Biochemist: The target is a barstar family protein from Pinirhizobacter: MNIPLEDFDLRDTTQSGTYVVDPTDMDRLAADGAAARLHIARVDLAQCRDKACLLKRLSGALGFDPASGSNWDNLQSQLHDLGWLDGDGYVVLLDHSDEIQGAAEDDLDDALDIFDEAGEFWRSRKVPFWTFMAMSTSRVSVA

The starting minibinder is: SKSRELLKYIRRLIEESEDPEELIEELKKIIDETRDEMKISSAFNFLAYLVERYEEQLEEEQQ

This is the structural model for those sequences.
């Protein structure tokens, strides 16, 4: 188990990476990130069901040039070039992700691999890069 | 990737499980097996989140 969410220091790059959180934590994480002078990107994945939608929503939330084409290689490269964004680091909030987890599990897993790589890239440069994906507790219920 | 394969395995365990206490025990074994290699990864953090949530749900049901 990692550090409980209420104990995270969002400026601590030794722990920055990709985490799953309860949807009710999203507003607090955004506020904590802003208080830490990090750039906050909220990605609303409601009704998002495939790779094209996921890439479009990520690009929109992060302000990537829509003319750049949309694929995993471009996303990976764009996540390495975030210095034009305001802030001393980055927080990406993947909200309303329950539907895409069921509808496009492989595409979401591909995106998570890319965010893991971006986290390592920025961590090696002593810049916090956090990705928080909301997962409702109802999706973890057992029969 | 190792992270992707772990995520698929975890998701399959959740889908096939009918006993929450057995699921929690299986997930904890996976945590112990993967901690050294995958400690800062989305898959490991997902696994840790799941165990915490399942344990909380069981504690609430037993109160």

All structures and binding outcomes here are computed predictions, not assay measurements.

Swapping in p.Ala43Gly on the binder would impair recognition of the target. True?

Structural biologist: True, predicted recognition is impaired. Ala43, in the binder's third helix, has no steady target contact, yet the glycine variant has no reliable placement. Contacts don't explain this; glycine's flexibility may destabilize the helix. The starting design remains our template, the best so far.

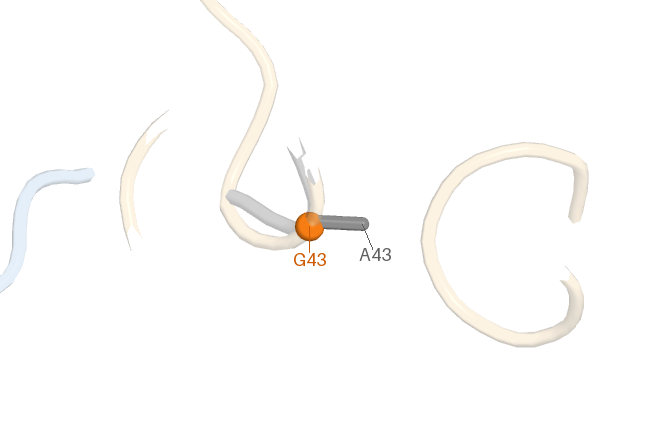
The p.Ala43Gly site, with no target residue near enough to draw; close-ups show old side chains gray, new ones orange and target residues blue. Here and below, any dashes link polar atoms that lie close in one sampled model; some don't hold up in repeat predictions, and the text doesn't count them.

Biochemist: Assess whether p.Asn45Tyr damages binding.

Structural biologist: It does; predicted binding suffers. Binder Asn45, in helix 3, hydrogen-bonds to the backbone of target Thr18 and rests against Tyr19. With tyrosine, the complex becomes uncertain, perhaps because the long ring cannot reproduce the short amide's bonding geometry. Asn45 stays.

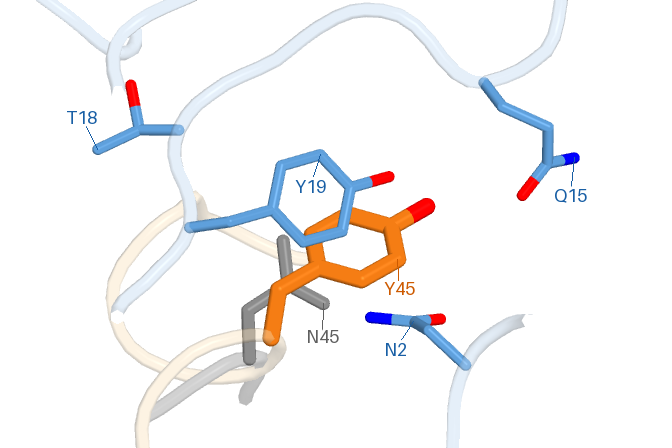
The p.Asn45Tyr variant overlaid on the template's pose, near target Thr18 and Tyr19.

Biochemist: Explain what p.Arg11His, p.Glu18Asp and p.Tyr54Gln together do to binding.

Structural biologist: They impair predicted binding and are dropped. In the template, binder Arg11 forms salt bridges from helix 1 to target Glu105 and Asp109, while binder Tyr54 lies along target Val140 to Val142. The binder's loop residue Glu18 has no steady partner. The variant cannot be placed confidently, and no single swap can be blamed.

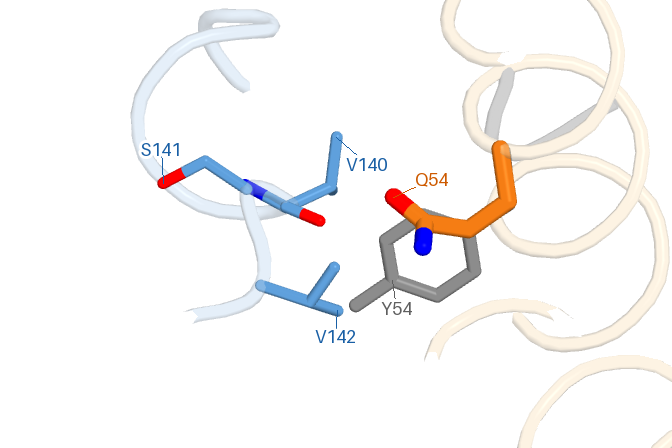
The p.Tyr54Gln swap overlaid on the template's pose, beside target Val140, Ser141 and Val142.

Biochemist: After p.Tyr54Leu, does the binder bind more or less avidly?

Structural biologist: More avidly, the prediction suggests. Tyr54, in helix 3, hydrogen-bonds to the backbone of target Val140 and contacts Val140, Ser141 and Val142. Leucine keeps only the packing against Val140, so the contacts alone don't explain the gain; an aliphatic side chain may simply fit that valine better. This variant becomes the template.

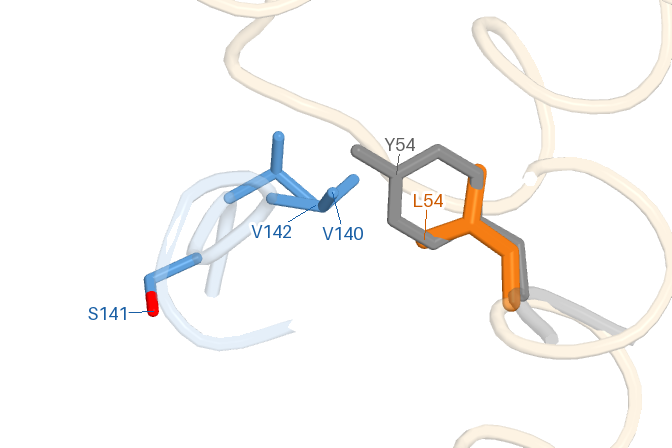
The p.Tyr54Leu swap beside target Val140, Ser141 and Val142.

Biochemist: Combining p.Arg35Leu, p.Tyr49Leu and p.Arg53Lys would impair recognition. True?

Structural biologist: True, and severely, in the prediction. Binder Tyr49 sits against target Val20 and Val21 and hydrogen-bonds to the Met135 backbone. Binder Arg53 pairs with target Asp22, while Arg35, in the binder's second helix, only grazes target Met1. No convincing complex emerges. Losing the aromatic ring is a plausible but unisolated cause, and the template stands.

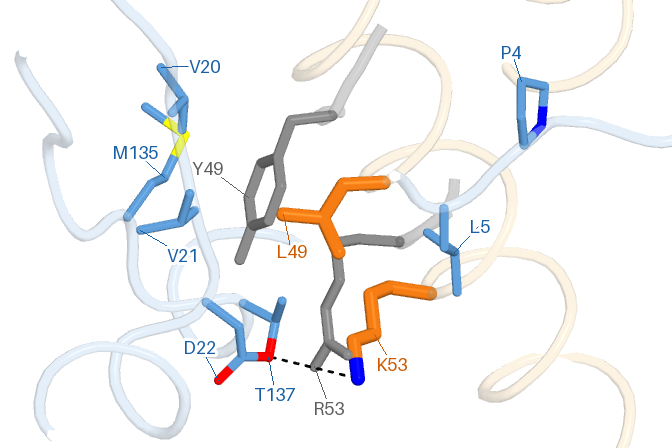
The p.Tyr49Leu and p.Arg53Lys swaps near target Val20, Val21, Asp22 and Met135.

Biochemist: Assess whether p.Arg53Lys alone damages binding.

Structural biologist: It doesn't; modelled binding is about the same. Lysine preserves the positive charge and the salt bridge to target Asp22, and binder Tyr49 gains a hydrogen bond to that aspartate. The previous loss therefore probably involves the other swaps. The template keeps Arg53.

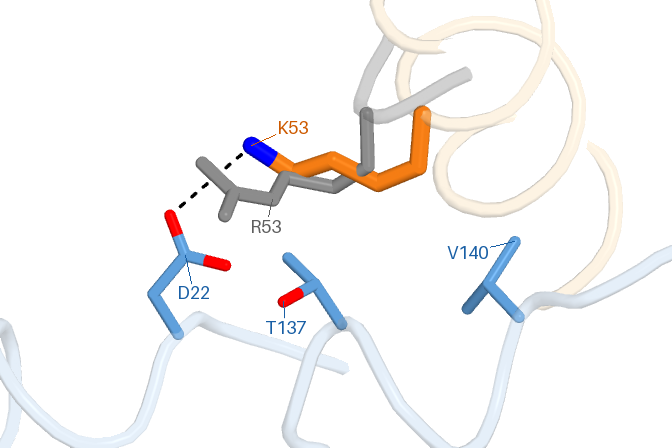
The p.Arg53Lys swap with target Asp22, Thr137 and Val140.

Biochemist: What do p.Ser1Lys, p.Ser17Phe and p.Pro20Val do to binding?

Structural biologist: They greatly impair predicted binding. Binder Ser1 hydrogen-bonds to target Asp113, while target Val142 meets binder Pro20 in helix 2 and brushes binder Ser17 in the preceding loop. The variant has no dependable pose. Adding bulk and removing proline might reshape that corner, but the effects can't be separated. None is kept.

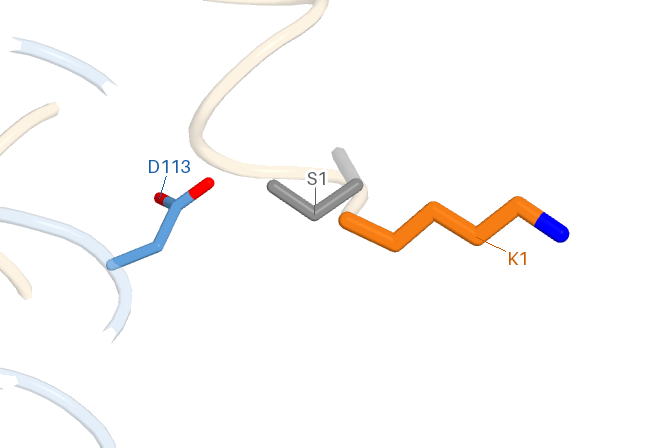
The p.Ser1Lys swap beside target Asp113.

Biochemist: After p.Ser41Thr, is binding more or less avid?

Structural biologist: Far less avid, as computed. Binder Ser41, in the loop before helix 3, only skims target Thr18 and Asp116, yet threonine leaves the binder's placement unresolved. Such light contacts don't explain the loss; perhaps the loop cannot accommodate a branched side chain. Ser41 stays.

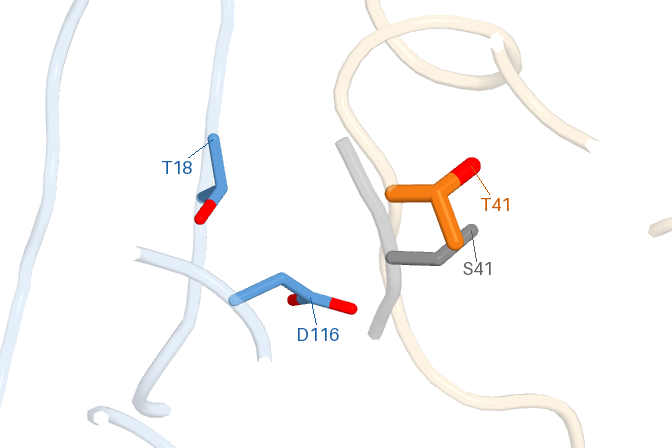
The p.Ser41Thr swap near target Thr18 and Asp116.

Biochemist: Together, p.Asn45Met, p.Tyr49Ala and p.Leu54Val would impair recognition. True?

Structural biologist: True, predicted recognition falls sharply. Helix 3 gives up the amide that bonds to target Thr18 and the ring that covers target Val20 and Val21, and its side chain facing target Val140 shortens. Any of these could contribute, and there is no trustworthy complex to inspect. The template is unchanged.

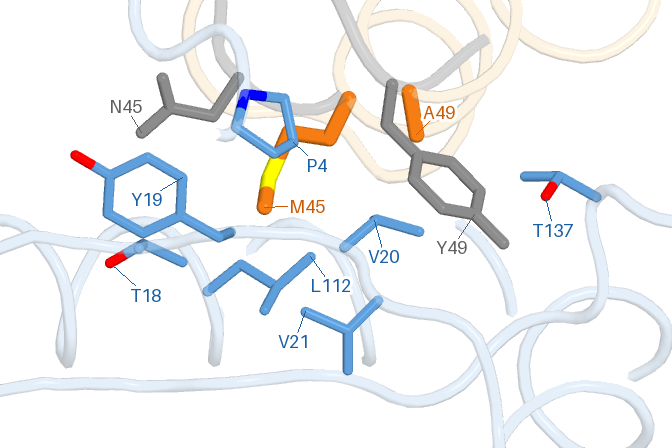
The p.Tyr49Ala and p.Asn45Met swaps near target Thr18, Tyr19, Val20 and Val21.

Biochemist: Assess whether p.Arg11Leu damages binding.

Structural biologist: It does; predicted binding suffers badly. Binder Arg11 lies against target Glu105 and forms salt bridges with both Glu105 and Asp109. Leucine offers this acidic helix no charge, and the variant finds no convincing position. That suggests the charge pairing matters, consistent with the earlier variant carrying mostly neutral histidine here. Arg11 stays.

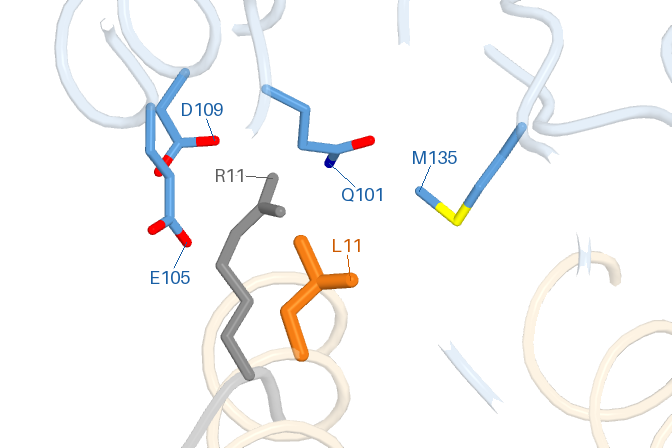
The p.Arg11Leu swap with target Gln101, Glu105, Asp109 and Met135.

Biochemist: Explain how p.Ala48Leu, p.Tyr49Thr and p.Glu52Val affect binding.

Structural biologist: They weaken modelled binding drastically and are discarded. Binder Ala48 hardly reaches target Asn2, and binder Glu52 sits near the like-charged target Glu6. Despite removing that possible repulsion, the variant has no reliable placement. Again a large loss accompanies removal of the binder's Tyr49 ring, though always alongside other swaps.

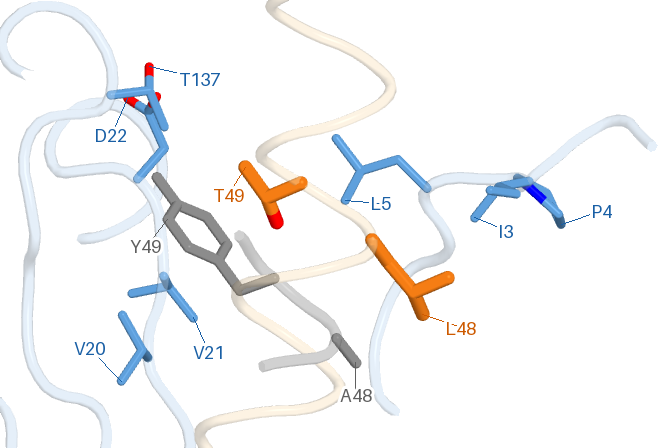
The p.Tyr49Thr and p.Ala48Leu swaps near target Leu5, Val20 and Val21.

Biochemist: After p.Leu7Arg, does the binder hold on more or less avidly?

Structural biologist: More avidly, by prediction. Leu7, in helix 1, makes only glancing contact with target Asp109. Arginine forms salt bridges with target Asp109 and Asp113, hydrogen-bonds to the Asp109 backbone and leans on Leu112. Its long, positively charged side chain seems well suited to this acidic helix. Binder Tyr49 also gains contact with target Leu5. This is the new template.

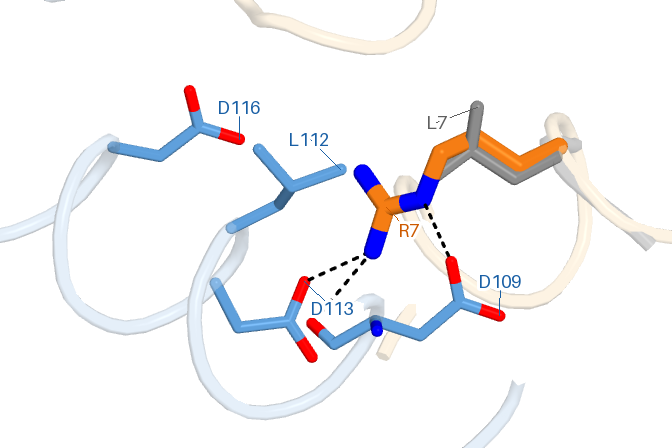
The p.Leu7Arg swap with target Asp109, Leu112, Asp113 and Asp116.

Biochemist: The swap p.Asn45Ile would impair recognition. True?

Structural biologist: True, recognition is expected to be far poorer. Isoleucine's side chain cannot make asparagine's hydrogen bond to the target Thr18 backbone, and the binding arrangement becomes uncertain. Together with the tyrosine and methionine variants, this suggests the target strand favors a compact polar partner. Asn45 is retained.

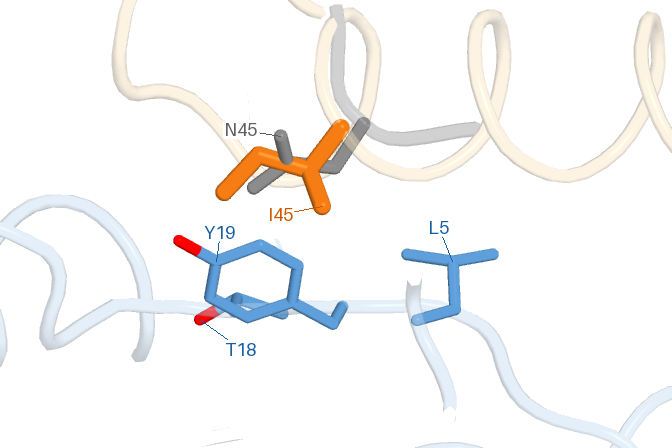
The p.Asn45Ile variant overlaid on the template's pose, near target Leu5, Thr18 and Tyr19.

Biochemist: Assess whether p.Leu50Val damages binding.

Structural biologist: It doesn't; predicted binding improves. Both side chains reach from helix 3 to target Val140. With valine, binder Arg53 also meets Val140, and binder Ser17 settles against target Val142. The smaller residue may let this end of the target nestle closer. Val50 joins the template.

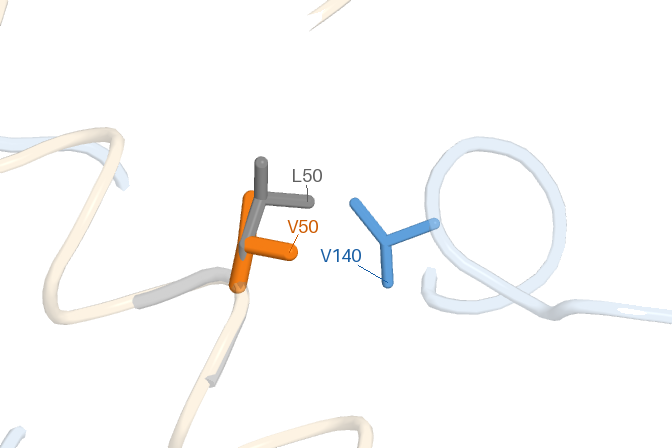
The p.Leu50Val swap beside target Val140.

Biochemist: Explain what p.Ala48Met, p.Tyr49Phe and p.Arg53Lys do to binding.

Structural biologist: They enhance computed binding. Binder Met48 reaches target Asn2, where alanine has no steady contact. Binder Phe49 keeps a ring against target Val20, Val21 and Met135, but loses the Leu5 contact and the Met135 backbone hydrogen bond, so the hydroxyl appears dispensable. Binder Arg53 in this template only contacts target Val140; lysine keeps that, adding Thr137 packing and an Asp22 salt bridge. No swap earns the credit alone, and all three carry forward.

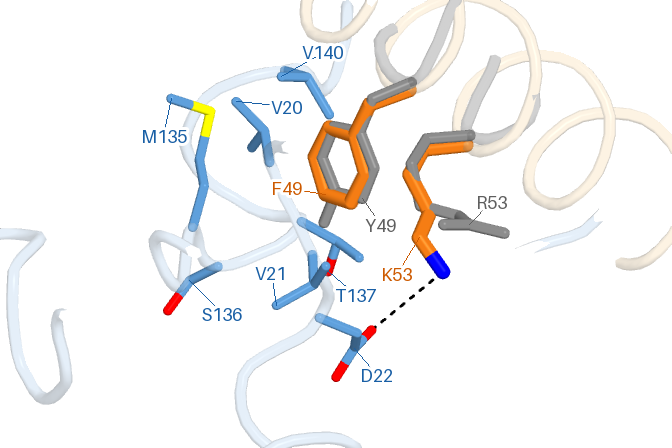
The p.Tyr49Phe and p.Arg53Lys swaps near target Val20, Val21, Asp22, Met135 and Thr137.

Biochemist: After p.Phe46Leu, is the target bound more or less avidly?

Structural biologist: Apparently neither; predicted binding looks unchanged. Leucine, like phenylalanine, fits from helix 3 against target Val20 and Met135, and binder Gln57 gains a hydrogen bond to target Ser141. Hydrophobic bulk may be enough here without a ring. The template keeps Phe46.

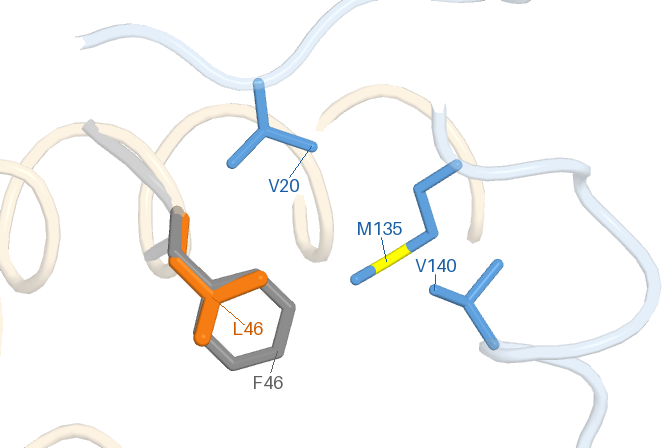
The p.Phe46Leu swap with target Val20, Met135 and Val140.

Biochemist: Introducing p.Ser17Ala would impair recognition. True?

Structural biologist: Not true; modelled recognition stays about steady. Serine and alanine both rest against target Val142 from this binder loop, suggesting the hydroxyl adds little. The template keeps Ser17.

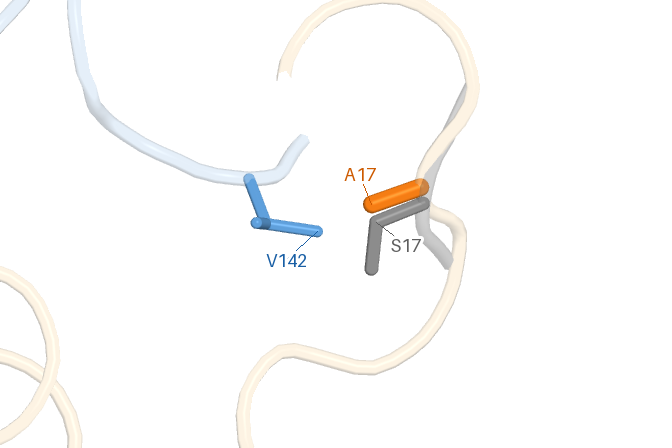
The p.Ser17Ala swap beside target Val142.

Biochemist: Which design is best overall?

Structural biologist: The one carrying p.Leu7Arg, p.Ala48Met, p.Tyr49Phe, p.Leu50Val, p.Arg53Lys and p.Tyr54Leu. Its interface is confidently modelled, and it is predicted to bind far better than the starting design.

Its sequence is: SKSRELRKYIRRLIEESEDPEELIEELKKIIDETRDEMKISSAFNFLMFVVEKLEEQLEEEQQ

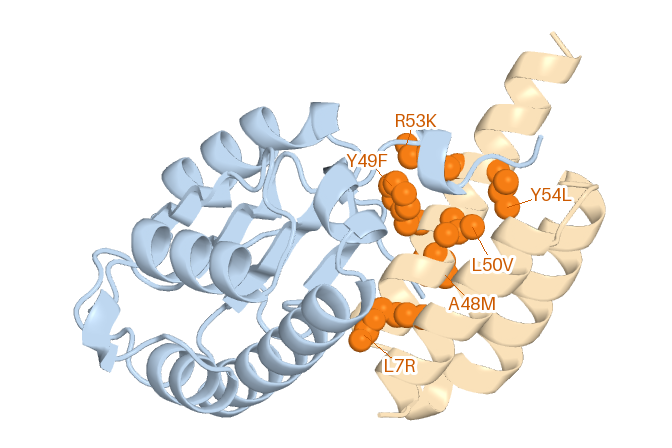
The final complex, with target pale blue, binder pale orange and side chains that differ from the start as orange spheres.

Biochemist: What does this target want from a binder?

Structural biologist: The predictions favor positive charge along binder helix 1, facing the target's acidic stretch from Glu105 to Asp113. Arg7 and Arg11 have support from single swaps, and binder Arg4 and Lys8 add further salt bridges.

In helix 3, they favor Asn45 bonding to the target Thr18 backbone, with nearby binder Ser42 bonding to target Asp116. The target's Val20, Val21 and Met135 patch appears to suit an aromatic ring at binder position 49 and phenylalanine or leucine at 46. Target Val140 suits aliphatic partners, valine at binder position 50 and leucine at 54, while either lysine or arginine at 53 can pair with target Asp22.

They argue against glycine at binder position 43, threonine at 41, hydrophobic replacements for Arg11 or Asn45 and, less directly, losing the ring at 49.